Mutations in a minibinder designed against a UspA domain protein

The target is a UspA domain protein from Paraburkholderia.

Target sequence: MYPRIMVAIDGSDTSKLALDEAIRIAKAGPSNVLAVLVFESEAEVVGYGGLVIPNSQVEELRATALSILGEAKETLDQNGVAGGGELIEKPSEKIDIATLLQQQAERWEANLVVLGTHGRRGLQRMVIGSVAESFVRQSNCPVLLVRGKG

Starting binder sequence: MTRREQALEAARELGFSPAQLEASTFPPEEERNINGQLIRYLALPDEDDPEIIYYVRVVFSDDDEEDDQ

The two are predicted to dock like this:
Amino acid sequence: MYPRIMVAIDGSDTSKLALDEAIRIAKAGPSNVLAVLVFESEAEVVGYGGLVIPNSQVEELRATALSILGEAKETLDQNGVAGGGELIEKPSEKIDIATLLQQQAERWEANLVVLGTHGRRGLQRMVIGSVAESFVRQSNCPVLLVRGKG
Amino acid sequence: MTRREQALEAARELGFSPAQLEASTFPPEEERNINGQLIRYLALPDEDDPEIIYYVRVVFSDDDEEDDQ
């Protein structure tokens, strides 16, 4: 039914729920699951005088992102689900995460996108994070949102 | 087919159980995507943890019958 399922992860409990749901759906048929993490590196040079973020700090952030992706890939393997992980580096403050996720979904030809959402208040108001809110307005493919404890 | 029935069909295709479909709600809140199409969500509970909620996003065309439920 869904041969290419993309799931956005960030290491949070909510993103782990999204991965679990993607795996559950993938087990219903032959599917590949692509776990995607958008890495936010904030290297900048500020006008006069310039400010440069130390390379060691950037590399530490990257190592953390790769570790999160590694855990997701291990979870896929443990459940017998084909797939992999993709790290996307955010190129500037002007491009939001949702746009990068949409571009990846289009490039990989995802048939389903699964996102975690941050719930602040129960069912009285649908509360989704800014990334999920922006993504659902841009995406044309099926989208499943997963909300954890709020 | 009503919008609620379309949303239930979408959730069934995602493999939600009959119990989850029966317990689902179809909140009336509407959104529009960048193309002006109507978006609504079907909310389904998790079978084990009552604090986990799934939202199936459904996009509707102008030809779809409006749901009065």

All structures and binding outcomes described here are computed predictions, not measurements.

Mutant 1 changes the binder's asparagine 33 to histidine, tyrosine 41 to lysine and tyrosine 54 to histidine. Initially, Asn33 rests against target Arg137 and Tyr41 against target Leu145, while Tyr54 touches target Val146 and hydrogen-bonds to target Glu21. Swapping in these residues is predicted to leave a much weaker binder. No reliable bound structure emerges to show which change matters, and the starting design remains the best so far.

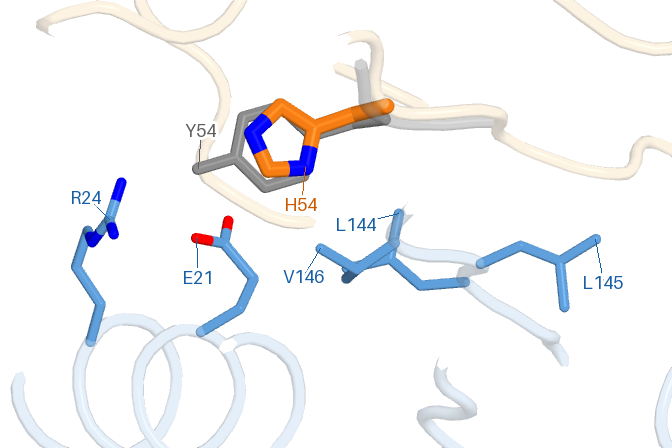
Tyrosine 54 to histidine, overlaid on the earlier pose near target Glu21 and Val146, with the old side chain gray, the new one orange and target residues blue. Here and below, any dashes link polar atoms that lie close in one sampled model; the text follows the consensus of the predictions, so the two can differ.

Mutant 2 changes only tyrosine 54 to phenylalanine, at the third-strand position facing target Glu21 and Val146. This mutation is expected to weaken binding greatly and is not kept. The ring still touches both residues, but without its hydroxyl it cannot hydrogen-bond to Glu21. That loss plausibly contributes here, despite a new salt bridge between binder Asp49 and target Lys149.

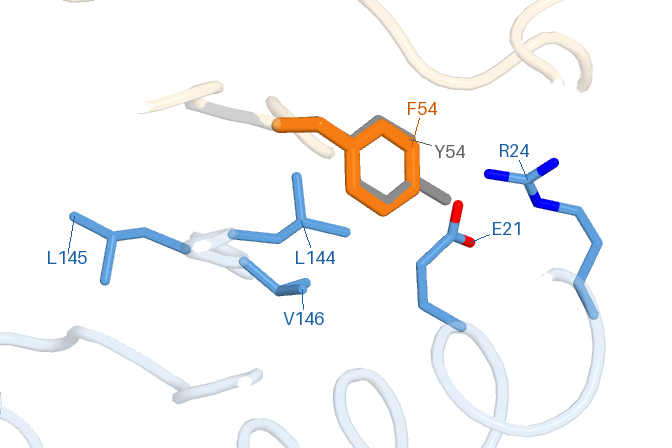
Tyrosine 54 to phenylalanine, beside target Glu21, Arg24 and Val146.

Mutant 3 changes glutamate 13 to phenylalanine in the binder's first helix, where the glutamate only grazes target Tyr2. In the prediction, the mutation appears highly detrimental to binding, and it is discarded. The binder cannot be placed with confidence, a result that so slight an original contact does not explain.

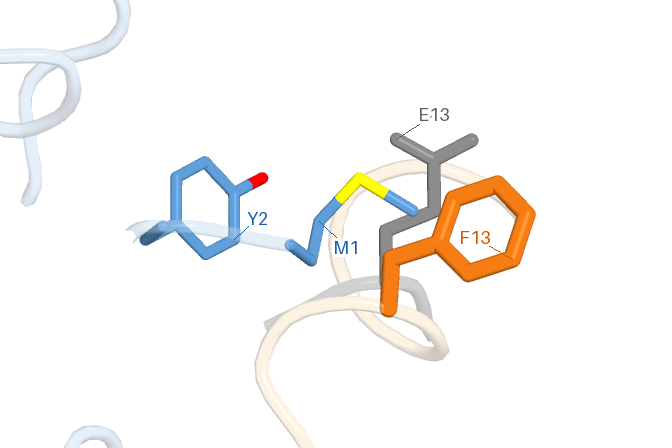
Glutamate 13 to phenylalanine, beside target Met1 and Tyr2.

Mutant 4 combines glutamate 13 to aspartate, tyrosine 54 to histidine and arginine 57 to glutamine. Glu13 lies by target Tyr2, and Tyr54 bonds to target Glu21. Arg57, on the third strand, hydrogen-bonds to the backbone of target Val136, Ser139 and Cys141 and pairs with that of Val143. If these mutations were made, predicted binding would probably be about the same, so the starting design stays. Asp13 still grazes Tyr2, His54 touches target Glu21 and Val146 without the hydrogen bond, and Gln57 keeps the bonds to Val136 and Val143. The Glu21 bond and some of the arginine's bonds thus seem dispensable in this combination, although gains and losses may cancel.

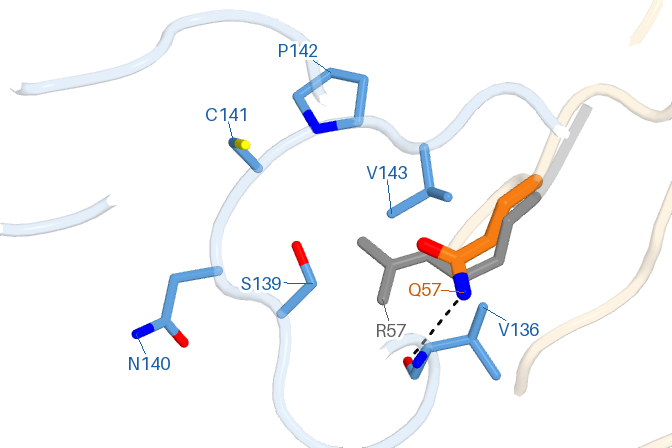
Arginine 57 to glutamine, beside target Val136, Ser139, Cys141 and Val143.

Mutant 5 changes glutamate 13 to glutamine, again at the light contact with target Tyr2. Introducing it is predicted to lower binding sharply, and it is not kept. Gln13 brushes Tyr2 as before, so the contacts offer no explanation. Negative charge may matter, since both uncharged replacements fare poorly whereas aspartate is tolerated in mutant 4.

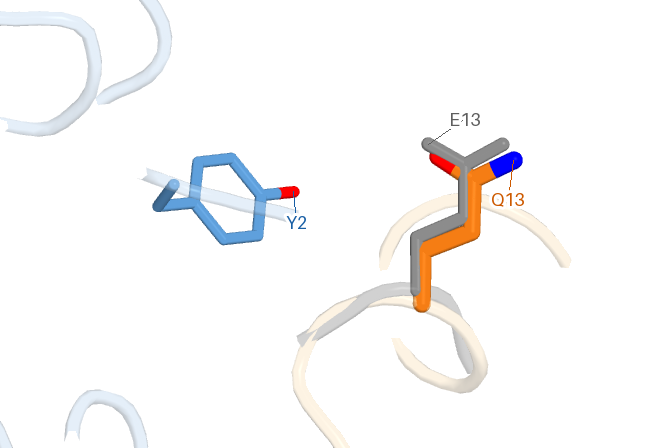
Glutamate 13 to glutamine, beside target Tyr2.

Mutant 6 changes arginine 57 to phenylalanine, replacing a side chain that lies on target Val136 and Val143 and bonds to the nearby target backbone. The model predicts improved binding, and this becomes the best design so far. Phe57 keeps the backbone pairing with Val143 and settles against target Met126, Val136 and Leu145. Elsewhere, binder Glu31 gains a salt bridge to target Arg137, and binder Ile39 and Tyr54 reach target Val136 and Leu144, respectively. An aromatic ring probably suits this nonpolar patch better than a charged group that is costly to remove from water.

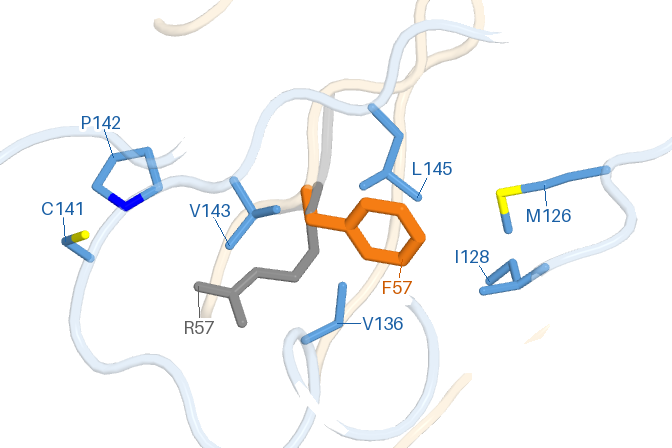
Arginine 57 to phenylalanine, among target Met126, Val136, Val143 and Leu145.

Mutant 7, built on that design, changes glutamate 13 to aspartate, leucine 14 to glutamate and phenylalanine 57 to leucine. Glu13 skirts target Tyr2, its helix neighbor Leu14 contacts target Tyr2, Ile25 and Leu112, and Phe57 covers the patch around target Val136. Swapping in these residues is predicted to give a far weaker binder, which is discarded. No dependable pose results. Placing a charge against one nonpolar patch and a smaller side chain against another could both contribute.

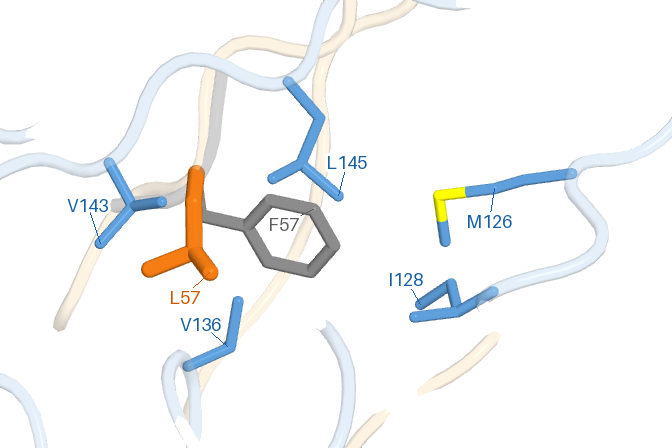
Phenylalanine 57 to leucine, overlaid on the earlier pose near target Met126, Val136 and Leu145.

Mutant 8 changes phenylalanine 16 to glutamine, isoleucine 34 to glutamate and isoleucine 53 to valine. The loop residues Phe16 and Ile34 touch target Leu144 and Gln138, respectively, and Ile34 also bonds to the backbone of target Arg137. Ile53 pairs with and leans on target Arg147. The set is expected to weaken binding severely and is dropped. The bound arrangement is uncertain, so lost nonpolar contact is only a possible cause.

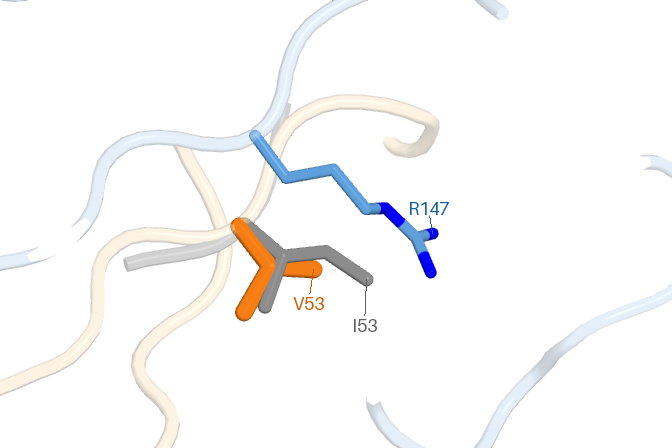
Isoleucine 53 to valine, overlaid on the earlier pose near target Arg147.

Mutant 9 changes glutamate 31 to leucine, isoleucine 34 to threonine and tyrosine 55 to aspartate. Glu31, on the first strand, forms a salt bridge with target Arg137, and Ile34 contacts target Arg137 and Gln138. Tyr55, on the third strand, lies across target Met126, Leu145 and Arg147. The combination appears beneficial to predicted binding and joins Phe57 in the best design so far. Leu31 now rests on target Glu133 and Arg137, while Thr34 keeps the backbone bond to Arg137 but leaves Gln138. Asp55 stays paired with Leu145 and forms a salt bridge with Arg147, and binder Glu51 gains a backbone bond to target Lys149. These gains seem to outweigh packing lost at target Ile25, Met126 and Leu144, though no single mutation can be credited.

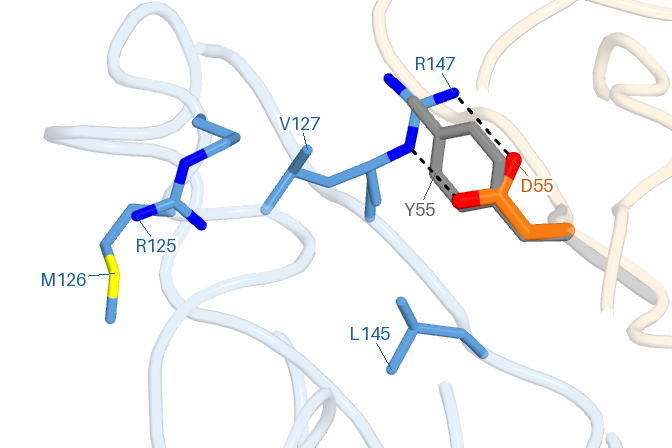
Tyrosine 55 to aspartate, beside target Met126, Leu145 and Arg147.

Mutant 10 changes glutamate 51 to aspartate, isoleucine 53 to phenylalanine and aspartate 55 to serine. The original residues pair with the backbone of target Lys149, Arg147 and Leu145, respectively, and Asp55 also engages the charge of Arg147. If these mutations were made, modelled binding would probably be compromised, so they are not kept. The backbone pairing survives and Phe53 reaches target Leu123, but Ser55 loses both the packing and the salt bridge, a plausible though unisolated cause.

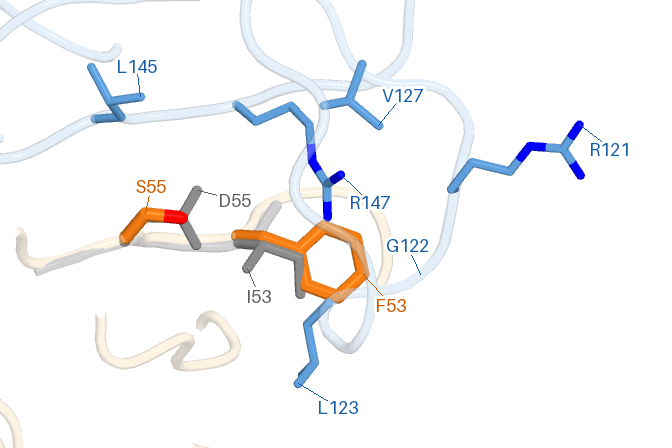
Isoleucine 53 to phenylalanine and aspartate 55 to serine, near target Leu123, Leu145 and Arg147.

Mutant 11 changes alanine 10 to leucine, phenylalanine 16 to glutamine and isoleucine 52 to serine. Ala10, in the first helix, hardly reaches target Tyr2, while the loop residues Phe16 and Ile52 sit on target Leu144 and Leu17. Introducing these mutations is predicted to lower binding greatly, and they are discarded. No trustworthy complex is obtained. Polar residues may cover the target leucines poorly, or the larger Leu10 may crowd its surroundings.

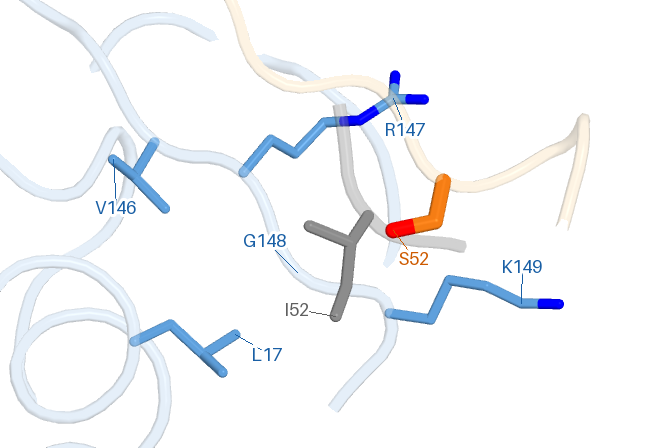
Isoleucine 52 to serine, near target Leu17, Val146 and Lys149.

Mutant 12 changes glutamate 13 to aspartate, isoleucine 52 to methionine and phenylalanine 57 to leucine. Glu13 grazes target Tyr2, Ile52 contacts target Leu17, and Phe57 lies on target Val136, Val143 and Leu145. The model predicts strongly impaired binding, and the mutant is dropped. Asp13 sits much as Glu13 does, but Met52 finds no stable contact and Leu57 only brushes Val143. Binder Leu31 also leaves target Glu133, and binder Glu51 loses its bond to target Lys149. Shape and size, beyond nonpolar character alone, probably matter at one or both of positions 52 and 57.

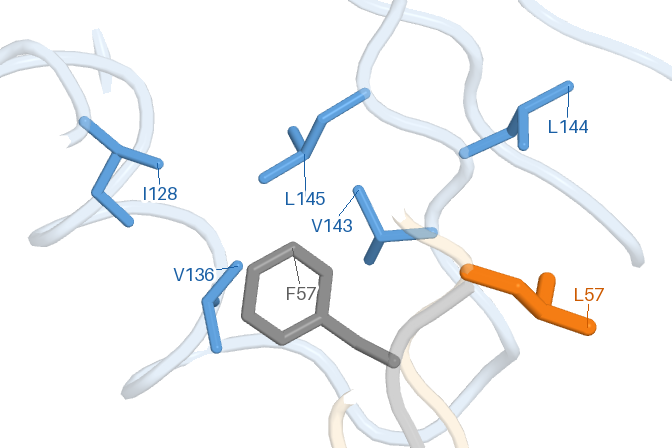
Phenylalanine 57 to leucine, beside target Val136, Val143 and Leu145.

Mutant 13 changes tyrosine 54 to serine, where the tyrosine bonds to target Glu21 and covers target Val146. Swapping in serine is predicted to leave a weaker binder, and it is not kept. Ser54 makes only a backbone bond to target Arg147. The binder shifts, gaining contacts with target Met1, Ile25 and Asn140 while losing others with Arg24, Leu112 and Glu133. A ring at this position probably helps to seat the binder.

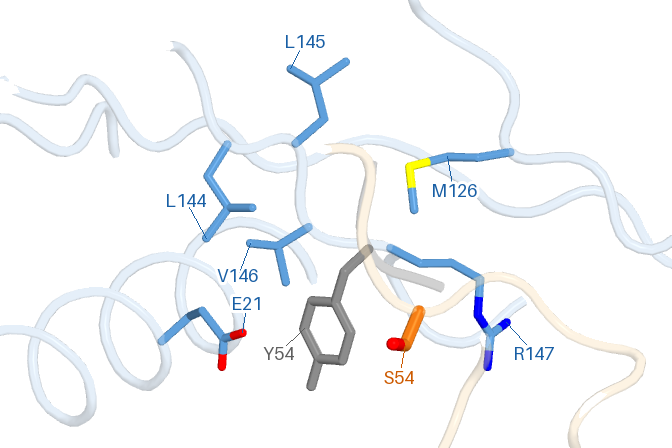
Tyrosine 54 to serine, near target Glu21, Val146 and Arg147.

Mutant 14 changes leucine 14 to glutamate. The leucine touches target Tyr2 and Leu112, and its backbone bonds to target Arg24. The mutation is expected to weaken binding and is discarded. Glu14 keeps Tyr2 and Arg24 but loses Leu112, and binder Glu51 loses its backbone bond to target Lys149. A carboxylate is probably a poor match for this nonpolar surface.

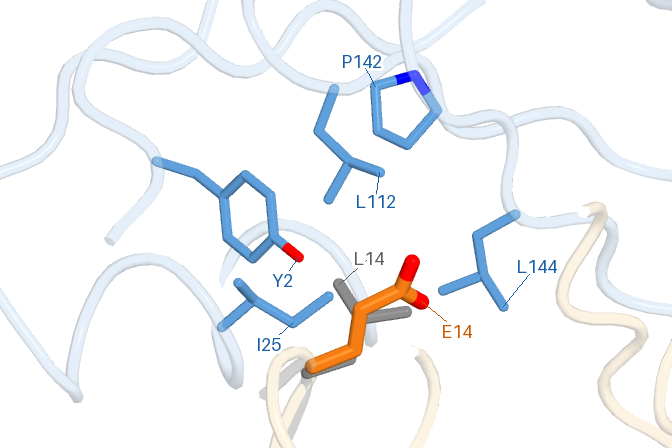
Leucine 14 to glutamate, near target Tyr2, Ile25 and Leu112.

Mutant 15 changes asparagine 33 to leucine, on the first strand against target Arg137. The mutation appears very detrimental to computed binding and is not kept. Leu33 still touches Arg137, but the backbone bonds from binder Thr34 to Arg137 and from binder Glu51 to target Lys149 disappear. Asparagine readily adopts turn conformations and may hold the adjoining loop in position for pairing.

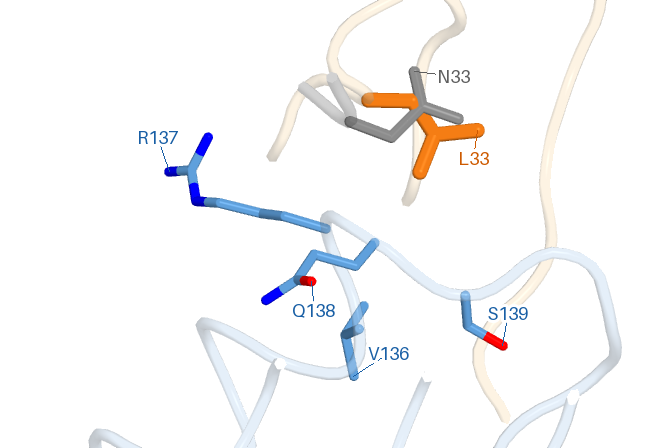
Asparagine 33 to leucine, beside target Arg137 and Gln138.

Mutant 16 changes aspartate 55 to valine, where the aspartate contacts target Leu145 and forms a salt bridge with target Arg147. If this mutation were made, predicted binding would probably be compromised, so aspartate stays. Val55 keeps the pairing and packing with Leu145 but loses Arg147, and binder Glu51 again loses its backbone bond. Because valine generally suits strands, this single change suggests that the salt bridge contributes.

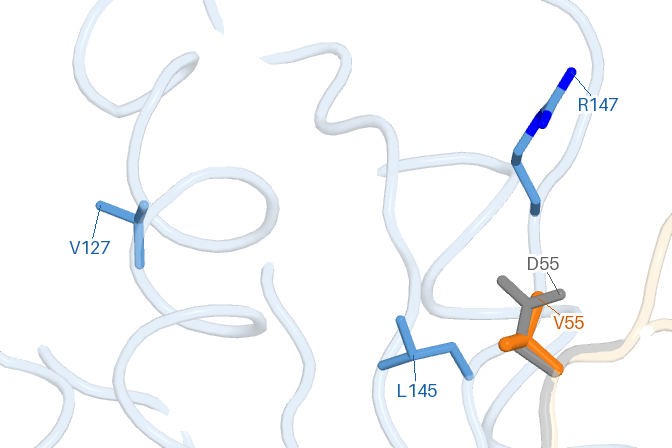
Aspartate 55 to valine, beside target Val127, Leu145 and Arg147.

Mutant 17 changes alanine 43 to glutamine, glutamate 51 to arginine and aspartate 55 to serine. Ala43, on the second strand, just reaches target Arg147, the salt-bridge partner of Asp55, and Glu51 pairs with target Lys149. Introducing the set is predicted to lower binding steeply, and it is dropped. Gln43 remains marginal, Arg51 touches Lys149 without the backbone bond, and Ser55 keeps only its pairing with target Leu145. Binder Leu31 also leaves target Glu133. Removing acids and adding a positive charge probably suits this basic end of the target poorly.

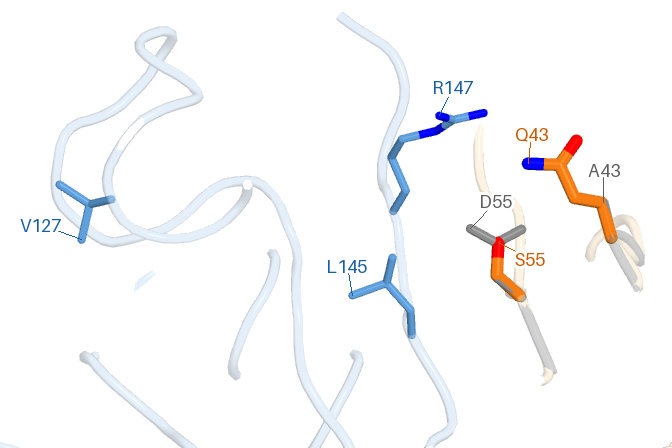
Aspartate 55 to serine and alanine 43 to glutamine, near target Leu145 and Arg147.

Mutant 18 changes tyrosine 54 to glutamine, at the contact with target Glu21 and Val146. The model predicts greatly impaired binding, and tyrosine is retained. Gln54 makes only a backbone bond to target Arg147, and the binder moves, gaining contact with target Ile25 but loosening at Glu133 and Lys149. As with serine, a polar group seems unable to stand in for the ring.

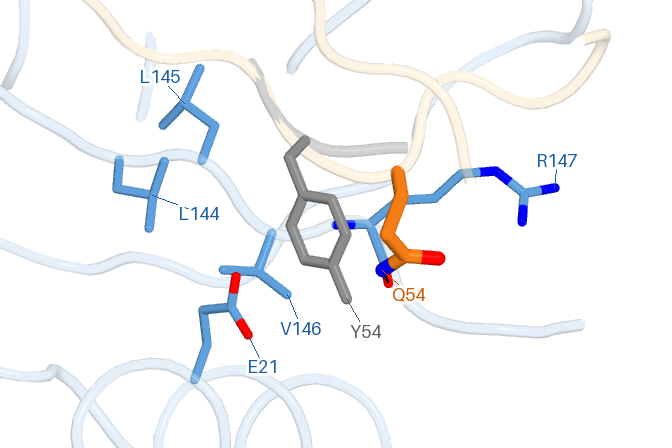
Tyrosine 54 to glutamine, near target Glu21, Val146 and Arg147.

Mutant 19 changes leucine 14 to valine, phenylalanine 16 to valine and glutamate 51 to arginine. Leu14 rests on target Tyr2 and Leu112, Phe16 on target Leu144, and Glu51 on target Lys149. Swapping in these residues is predicted to leave a much weaker binder, which is discarded. Its position on the target is unresolved. The valines may be too short to reach their partners, and Arg51 may repel Lys149.

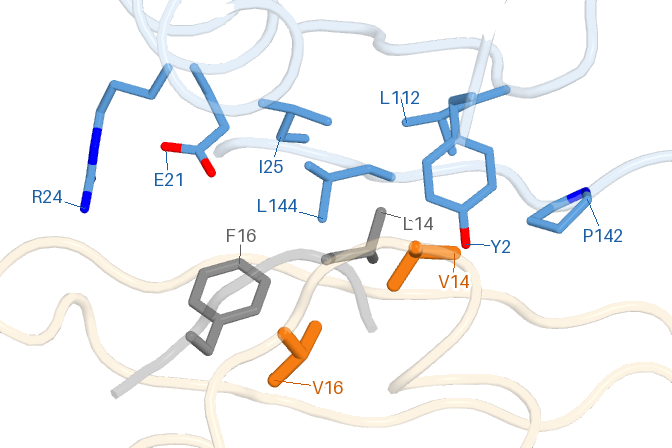
Leucine 14 to valine and phenylalanine 16 to valine, near target Tyr2, Leu112 and Leu144.

The best design overall is mutant 9, which carries glutamate 31 to leucine, isoleucine 34 to threonine, tyrosine 55 to aspartate and arginine 57 to phenylalanine. Its interface is modelled with confidence, and it is predicted to bind far better than the starting design.

Final binder sequence: MTRREQALEAARELGFSPAQLEASTFPPEELRNTNGQLIRYLALPDEDDPEIIYDVFVVFSDDDEEDDQ

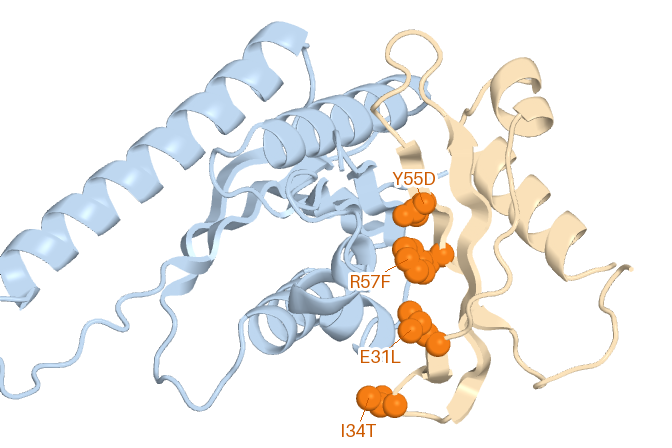
The final complex, with the target pale blue, the binder pale orange and side chains that differ from the start shown as orange spheres.

The predictions favor a binder whose residues 51 to 57 pair, backbone to backbone, along target Val143 to Lys149. Within that stretch they favor phenylalanine at 57 for the nonpolar patch around target Val136, aspartate at 55 for target Arg147, and tyrosine at 54 for target Glu21 and Val146. On the flanks they favor binder Leu14 against target Tyr2 and Leu112, and binder Asn33 beside the backbone bond to target Arg137. Binder Phe16, Ile52 and Glu51 also seem worth keeping, though they are changed only in combinations, and position 13 appears to prefer an acid for reasons the contacts do not reveal. The predictions argue against a negative charge at 14, leucine at 33, losing the ring or just the hydroxyl at 54, and removing acidic residues opposite target Arg147 and Lys149.